How a nanobody meets a phenylalanine-rich patch on a plant protein

At the heart of this binding site is a phenylalanine on a helix, a flat, greasy ring that several parts of the binder crowd around. It belongs to a reverse transcriptase zinc-binding domain-containing protein from Paniceae, a tribe of grasses; the sequence shown may be only one domain of it. The binder is a nanobody, a single antibody domain whose loops CDR1, CDR2 and CDR3 do much of the touching. Numbering runs sequentially along each chain, not by an antibody scheme.

Target sequence: MNLPSYHCVLCVQQEEETIQHLFFECPFSQACWIFLGIQWNLSLPPLDMVITSRENFGSTIFREIVILATWSIWCHRNSIIFDNKNLSFMAWRASFVREMDLVTLRAKPVVKEQINSFFE
Starting nanobody: QVQLQESGGGLVQPGGSLRLSCIASGRTSSINGMGWFRQVPGKERTFVSGIGWYGGNSYYVNSVKGRFTISRDRAKNTVYLQMNSLKPEDTAVYYCAAGSLSVFRLYWGQGTQVTVSS

This is the structural model for those sequences.
């Protein structure tokens, strides 16, 4: 039985879509991380990769940024597949900003200041 | 408010080399990453290479890996793209981009044309 081959819709190189490719190896996603100042060492085991990146980032809002950026990558991928949208780094970034704004509205005052200060 | 100024584009034969430079000015302390995108007519800008401003990690699309090298000089607020072994498919307008912590926007340069043609 042959399974269908799925290509990453975010990847101009037409690489197979895996979780590792979609969020970490894909050049689109790497651009997302670079312009957020997040560095992934993909040669490390997953837990060590996350710990190292958190330490290098140096901000208490690392978790929020990573969760919302990966969520926004997923949503952008889905918009291309299901909503006929075009691949757009700017559309991804706008979505990420909207999600961060929503988190800021619900956050405790100390976390709000940390989020606002980071984006100042 | 970060301003980006590109230079180094031009016409070159296949197999040739070019070095692009991008100087950042203004509120440069808020930059967290810089890189290069390229655009052919009728298509959106696509990522070419990027470098973390403080960490120095660099990334490349596979089509340029091994041929292009990105680097930065933080003292000069400059990012460079050394482009070797150029191919006709590298022909595009190359845009410098910078991500800023203080606003959720990318800053863009004006673009510099790179043409690879025999």
């Amino acid at each position: 039985m042959n399974l269908p081959s799925y290509h990453c819709v975010l990847c101009v190189q037409q690489e197979e879509e895996t979780i590792q490719h979609l969020f970490f190896e894909c050049p689109f996603s790497q651009a997302c991380w670079i312009f957020l100042g997040i560095q992934w060492n993909l040669s490390l085991p997953p837990l060590d990769m996350v710990i190292t990146s958190r330490e290098n980032f140096g901000s208490t809002i690392f978790r929020e940024i990573v969760i919302l950026a990966t969520w926004s990558i997923w949503c952008h991928r889905n918009s291309i597949i299901f909503d006929n949208k075009n691949l757009s780094f700017m559309a991804w970034r706008a979505s990420f900003v909207r999600e961060m704004d929503l988190v800021t509205l619900r956050a405790k005052p100390v976390v709000k200041e940390q989020i606002n200060s980071f984006f100042e | 408010q970060v301003q980006l100024q590109e230079s180094g584009g031009g016409l070159v034969q296949p197999g040739g080399s070019l070095r692009l430079s991008c100087i950042a000015s203004g509120r440069t302390s808020s930059i967290n990453g810089m890189g290069w995108f390229r655009q052919v007519p009728g298509k959106e800008r696509t990522f070419v290479s990027g470098i973390g401003w403080y960490g120095g990690n660099s990334y490349y699309v596979n089509s340029v890996k091994g041929r292009f090298t990105i680097s930065r000089d933080r003292a000069k607020n400059t990012v460079y793209l050394q482009m070797n072994s150029l191919k006709p498919e590298d022909t595009a307008v190359y845009y410098c981009a910078a991500g800023s912590l203080s606003v959720f926007r990318l800053y863009w340069g004006q673009g510099t044309q790179v043409t690879v043609s025999s």

The central ring is the target's Phe35. Around it lie Ile34 on the same helix, the loop from Gly37 to Gln39, a second helix carrying Phe89, Met90, Arg93, Phe96, Val97 and Met100, and the chain's end at Phe118, Phe119 and Glu120. In the starting design, the binder's Phe37, Ala97 and Leu106 all rest on Phe35. Nothing here has been tested in the laboratory: structures and outcomes alike are computed predictions. Each variant below is compared with the baseline, the best design so far.

1. What happens when G52N in CDR2 is paired with A97Y in CDR3? In the baseline, Gly52 lightly touches the target's Ile34, and Ala97 sits against the target's Phe35. The variant is a far poorer predicted binder, so the baseline stays as it is. The model finds no dependable placement for it, leaving no new contacts to read. Perhaps the bulky tyrosine lacks room where the small alanine fits, but the pair cannot show which mutation does the harm.

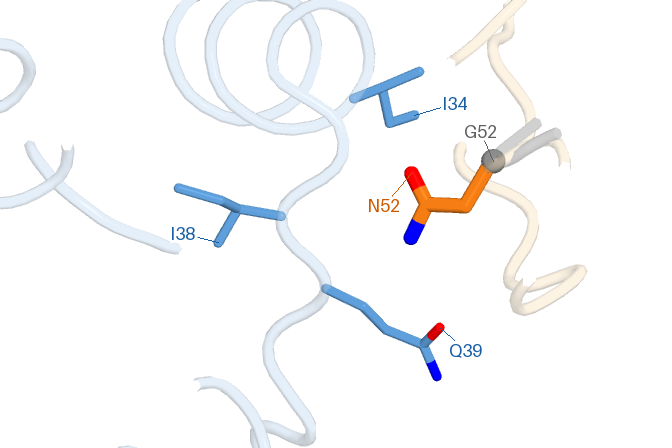
Close-up of G52N, laid onto the earlier design's pose, with the old side chain gray, the new one orange and the target's Ile34, Ile38 and Gln39 blue. Only one of the repeated predictions is pictured each time, with dashes for its possible hydrogen bonds; only those that persist from model to model count as bonds in the text.

2. Can the binder take G35R in CDR1 together with I51P in CDR2? Gly35 brushes the target's Phe35, and Ile51 brushes its Ile34. This too is a far poorer predicted binder, and neither mutation is kept. The predicted complex is too uncertain to describe contacts for Arg35 or Pro51. A plausible reason is that a large, charged arginine suits the greasy surroundings of Phe35 badly, although the proline may share the blame.

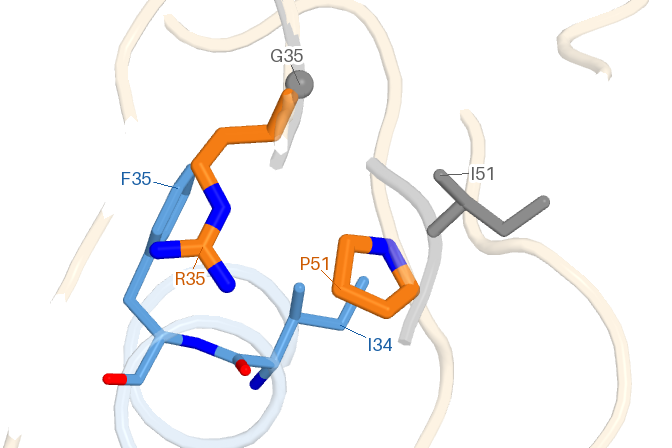
Close-up of G35R and I51P, laid onto the earlier design's pose, with the target's Ile34 and Phe35.

3. What do S102V and R105E do near the tip of CDR3? Ser102 rests against the target's Phe119 and Glu120, while Arg105 only grazes the target's Arg93. The variant is about as good a predicted binder as the baseline, which is left unchanged. Val102 keeps the contacts with Phe119 and Glu120, Glu105 still only grazes Arg93, and the backbone of the binder's Phe104 gains a hydrogen bond to Arg93. The near-tie probably reflects how little the contacts of the two mutated residues change.

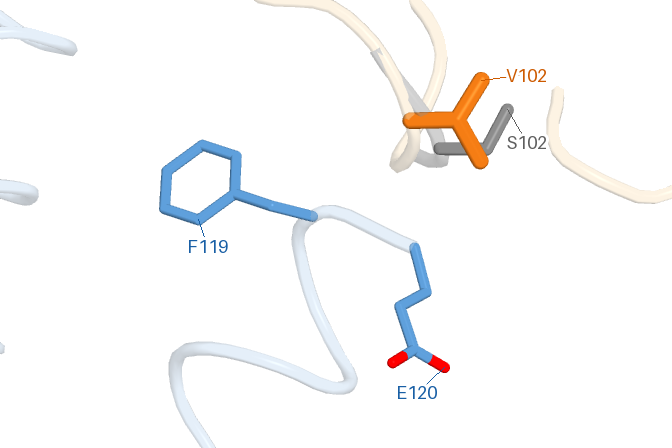
Close-up of S102V, with the target's Phe119 and Glu120.

4. How does the design respond to G50L in CDR2 and F104I in CDR3? Gly50 lightly touches the target's Ile34; Phe104 lies against Val97, Met100 and Phe119. Together the mutations give a far poorer predicted binder, and the baseline stands. No trustworthy pose emerges, so the fate of those contacts is unknown. Crowding at position 50, where glycine gives way to a much larger side chain, is one possible cause, but this pair does not isolate it.

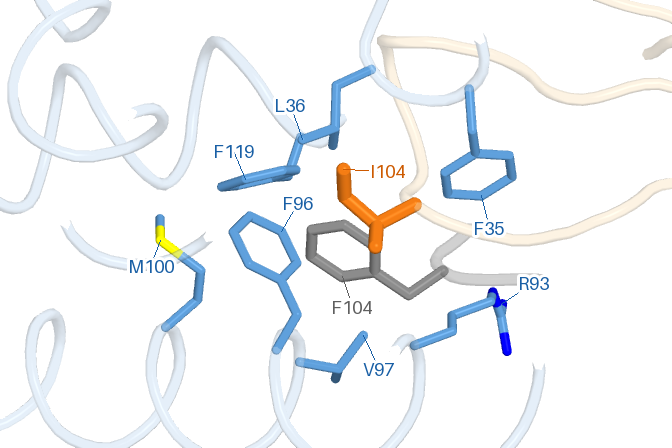
Close-up of F104I, with the target's Phe35, Leu36, Arg93, Phe96, Val97, Met100 and Phe119.

5. What if two greasy CDR3 residues turn more polar, through F104H and L106S? Phe104 covers the target's Val97, Met100 and Phe119, and Leu106 covers Phe35, Phe89, Met90 and Arg93. The result is a poorer predicted binder, and the baseline does not move. His104 now just skims Arg93 and Asp101, while Ser106 forms a hydrogen bond with Arg93. Elsewhere, the binder's Phe47 reaches Ile34 and its Leu101 reaches Phe57. The likely cost is the broad greasy contact once made by Leu106, though the mutations were made together.

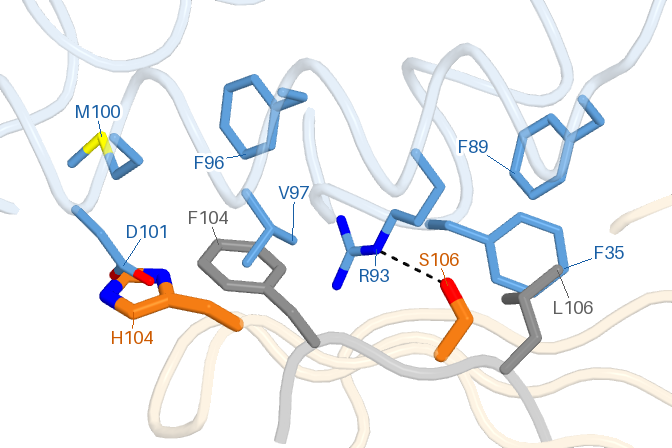
Close-up of F104H and L106S, with the target's Phe35, Phe89, Arg93, Phe96, Val97, Met100 and Asp101.

6. Does CDR3 care which greasy side chain it carries, if L101M and F104L are made together? Leu101 sits on the target's Phe118, and Phe104 on Val97, Met100 and Phe119. As a predicted binder the variant roughly matches the baseline, which remains in place. Met101 stays on Phe118; Leu104 keeps Val97 and Phe119, and its backbone hydrogen-bonds to Arg93. In exchange, the binder's Asn32 loses Leu36, Asn57 loses Gln39 and Leu106 loses Met90. Swapping one nonpolar side chain for another probably preserves most of the local chemistry.

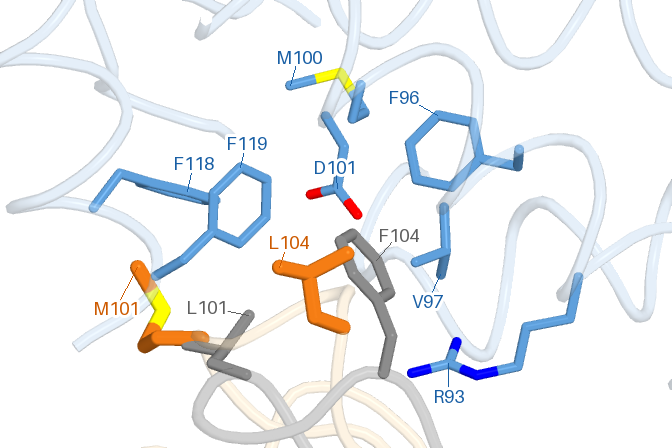
Close-up of F104L and L101M, with the target's Arg93, Phe96, Val97, Met100, Asp101, Phe118 and Phe119.

7. What do G52L in CDR2 and V103D in CDR3 bring? Gly52 lightly touches the target's Ile34, and Val103 lightly touches its Phe119. The variant is a better predicted binder, so both mutations are carried forward into a new baseline. Leu52 now rests on Ile34, Gly37 and Gln39, while Asp103 does no more at Phe119 than valine did. The binder's Leu106 loses its contact with Met90. Leucine's added greasy surface against Ile34 is the likelier source of the gain, but the pair leaves that unproven.

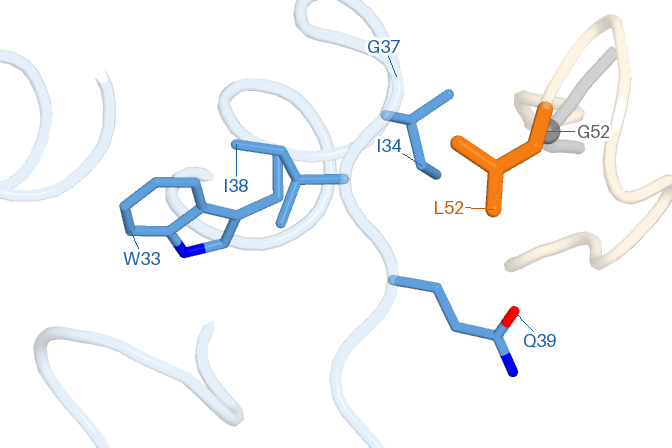
Close-up of G52L, with the target's Trp33, Ile34, Gly37, Ile38 and Gln39.

8. From this new baseline, what follows from Y59N in CDR2 and L101E in CDR3? Tyr59 lies on the target's Gln30 and Ile34, and Leu101 now sits among Leu36, Phe118 and Phe119. The double mutation makes a far poorer predicted binder, and neither change is kept. The model offers no reliable contacts for Asn59 or Glu101. A negative charge placed among such greasy residues is a reasonable suspect, yet losing the tyrosine ring could matter as well.

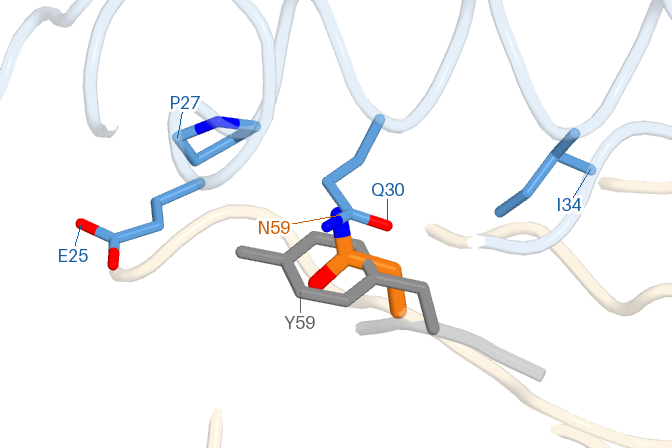
Close-up of Y59N, with the target's Glu25, Pro27, Gln30 and Ile34.

9. Is there room for G33E in CDR1 and G50I in CDR2? Gly33 brushes the target's Ile34 and Phe35, and Gly50 brushes Ile34. With both in place, the design is a far poorer predicted binder, and the baseline is retained. Its pose cannot be trusted, so no new contacts can be named. Both mutations put sizeable side chains where there were none, which suggests crowding beside the helix; which one matters more is not settled.

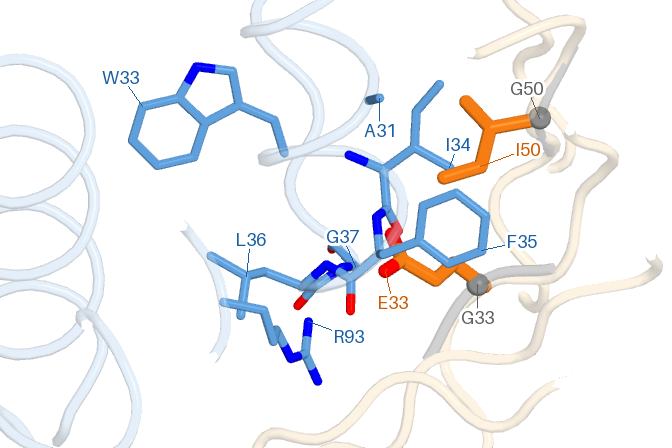
Close-up of G33E and G50I, laid onto the earlier design's pose, with the target's Ala31, Trp33, Ile34, Phe35, Leu36, Gly37 and Arg93.

10. What if an aromatic ring is added by G33Y while Tyr59 loses its hydroxyl through Y59F? Gly33 makes light contact with the target's Ile34 and Phe35; Tyr59 rests on Gln30 and Ile34. Again the variant is a far poorer predicted binder, and the baseline is unchanged. Neither new residue has a dependable position. Since Y59F removes only a hydroxyl, the large tyrosine at position 33 is the stronger suspect, but the hydroxyl's role is not ruled out.

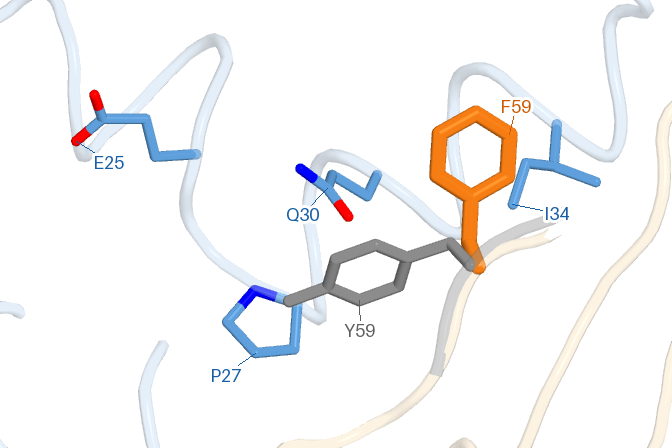
Close-up of Y59F, laid onto the earlier design's pose, with the target's Glu25, Pro27, Gln30 and Ile34.

11. How do F104S and L106M fare together in CDR3? In this baseline Phe104 rests on the target's Phe119, and Leu106 on Phe35, Phe89 and Arg93. The pair yields a predicted binder of about equal quality, so the baseline stays put. Ser104 contacts Val97 instead, Met106 holds all of leucine's contacts, and the binder's Val61 gains Pro27. Methionine, also nonpolar, probably helps by keeping the greasy contact at position 106.

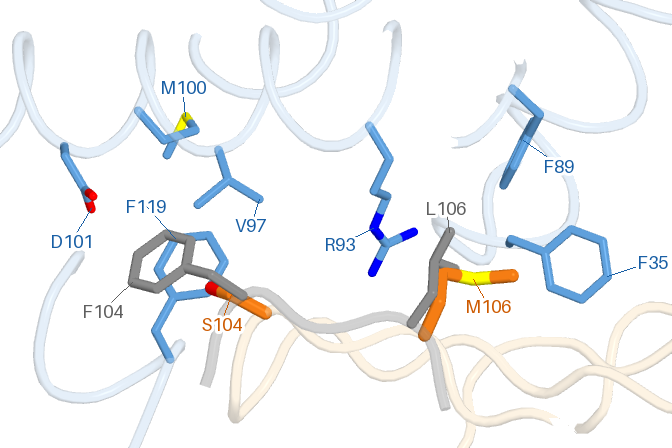
Close-up of F104S and L106M, with the target's Phe35, Phe89, Arg93, Val97, Met100, Asp101 and Phe119.

12. What happens when Y59R in CDR2 joins F104L in CDR3? Tyr59 lies on the target's Gln30 and Ile34, and Phe104 on Phe119. The variant is a far poorer predicted binder, and nothing is carried forward. No firm pose is available for either residue. Because F104L was tolerated alongside L101M in the earlier baseline, suspicion falls on Y59R, which replaces an aromatic ring with a charged chain.

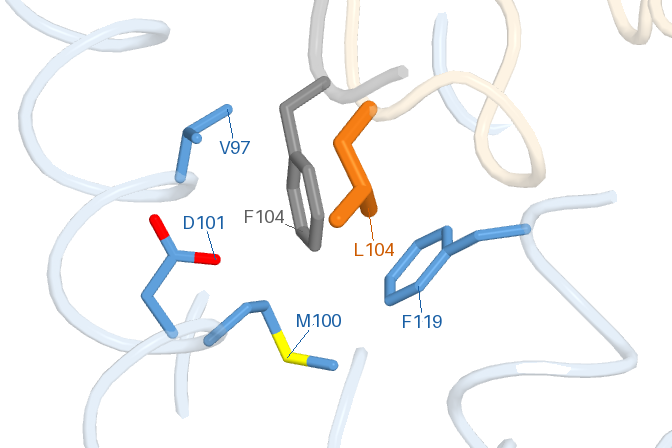
Close-up of F104L, laid onto the earlier design's pose, with the target's Val97, Met100, Asp101 and Phe119.

13. Does F104L do better beside G99A, another CDR3 mutation? Gly99 skims the target's Phe35 and Arg93, while Phe104 sits on Phe119. This combination is a poorer predicted binder, and the baseline holds. Yet Ala99 settles on Phe35, Leu104 touches both Val97 and Phe119, and the binder's Leu106 regains Met90. The contacts, if anything, look richer, so they do not explain the decline.

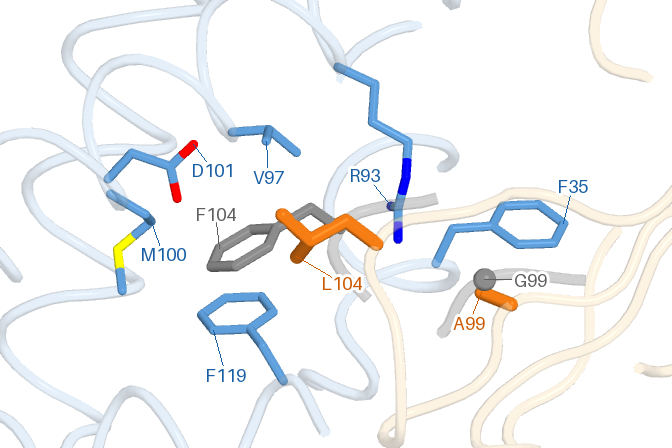
Close-up of F104L and G99A, with the target's Phe35, Arg93, Val97, Met100, Asp101 and Phe119.

14. What do the modest changes G33S in CDR1 and I51V in CDR2 do? Gly33 lightly touches the target's Ile34 and Phe35, and Ile51 lightly touches Ile34. The variant is neither clearly better nor clearly worse as a predicted binder, and the baseline is kept. Ser33 rests on both Ile34 and Phe35, and its side chain hydrogen-bonds to the backbone of Ile34; Val51 touches Ile34 as lightly as isoleucine did. Serine is probably small enough to fit, though its extra contacts bring no visible advantage.

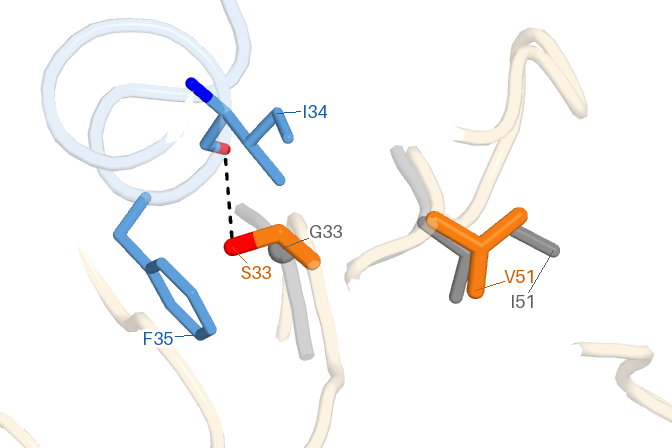
Close-up of G33S and I51V, with the target's Ile34 and Phe35.

15. What changes when D103G and F104L are made side by side in CDR3? Asp103 barely reaches the target's Phe119, and Phe104 rests on that same residue. This is a better predicted binder, and both mutations join the baseline. Gly103 now forms a backbone-to-backbone hydrogen bond with Phe119, while Leu104 spreads over Phe96, Val97, Met100 and Phe119. The side chain of the binder's Ser102 hydrogen-bonds to the backbone of Glu120, and Leu106 regains Met90. Removing a charged side chain beside Phe119 may let the loop sit closer, but the two mutations are not separated.

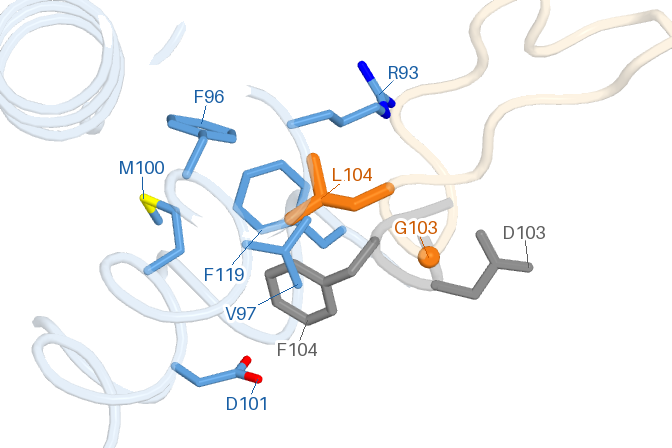
Close-up of F104L and D103G, with the target's Arg93, Phe96, Val97, Met100, Asp101 and Phe119.

16. Can the improved loop accept G99P while CDR2 takes Y59R? Gly99 lightly touches the target's Phe35, and Tyr59 rests on Gln30 and Ile34. The variant is a far poorer predicted binder, so the baseline remains. Its modelled pose is too unsure to yield contacts. Arginine at 59 has now featured in two steep declines with different partners, which strengthens the case against it, but proline's stiffness could also disturb the loop.

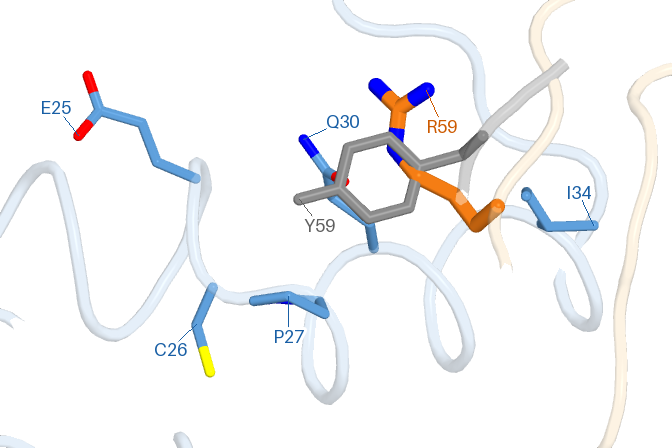
Close-up of Y59R, with the target's Glu25, Cys26, Pro27, Gln30 and Ile34.

17. What do the small polar changes A97S and S102N do to CDR3? Ala97 sits on the target's Phe35, and the side chain of Ser102 hydrogen-bonds to the backbone of Glu120. Together they give a poorer predicted binder, and neither is adopted. Ser97 stays on Phe35, but Asn102 only grazes Phe119 and Glu120, without the hydrogen bond. That loss is a likely reason, though A97S may contribute.

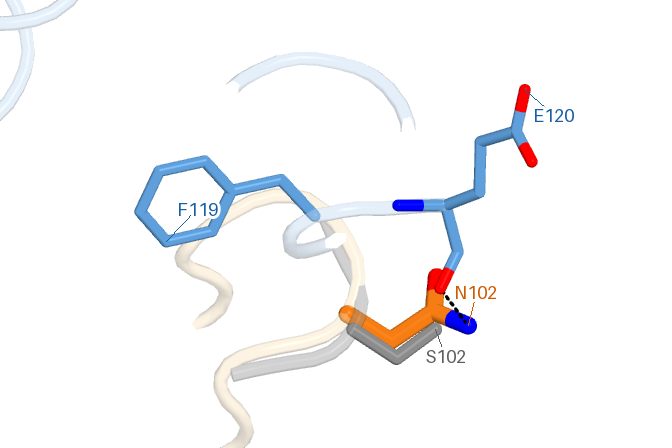
Close-up of S102N, with the target's Phe119 and Glu120.

The best design is therefore the baseline set by D103G and F104L. Relative to the start, it carries G52L, V103G and F104L, and it is a far better predicted binder, with moderate confidence in its modelled interface.

Final nanobody: QVQLQESGGGLVQPGGSLRLSCIASGRTSSINGMGWFRQVPGKERTFVSGILWYGGNSYYVNSVKGRFTISRDRAKNTVYLQMNSLKPEDTAVYYCAAGSLSGLRLYWGQGTQVTVSS

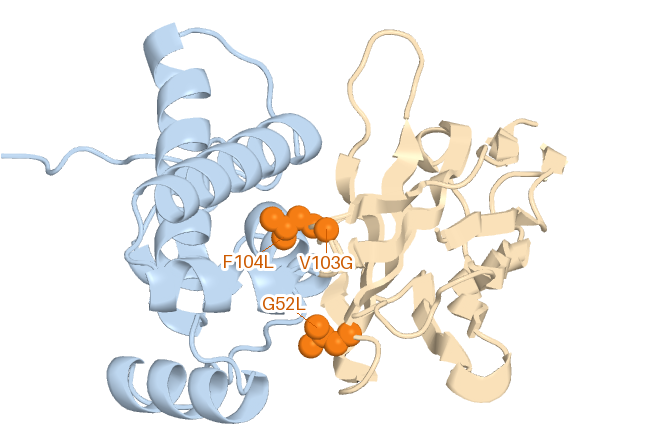
The whole final complex, target pale blue and binder pale orange, with the side chains that differ from the start as orange spheres.

What does this target want from a binder? The predictions favor greasy side chains over its greasy helices. Position 106 calls for a nonpolar chain across Phe35 and Phe89: leucine serves, methionine is tolerated, and serine appears in a poorer variant. Position 101, facing Leu36, Phe57, Phe118 and Phe119, accepts leucine or methionine, while glutamate is a poor bet. Position 104 is more forgiving, and its leucine looks best beside Gly103, whose backbone pairs with Phe119. At position 52, leucine reaches Ile34, Gly37 and Gln39 and belongs to an improved pair.

Tyrosine is the safest choice at 59, against Gln30 and Ile34, since every replacement tried there falls in a far poorer variant, though never alone. At 102, serine's hydrogen bond to the backbone of Glu120 seems worth keeping in the final loop, although valine is tolerated in the starting one. Near Ile34 and Phe35, small residues are favored: alanine at 97, glycine at 35 and 50, and glycine or serine at 33. Bulk or charge at these tight places is best avoided, as are changes to Gly99. Because the mutations always came in pairs, these are leanings to test one at a time, not settled rules.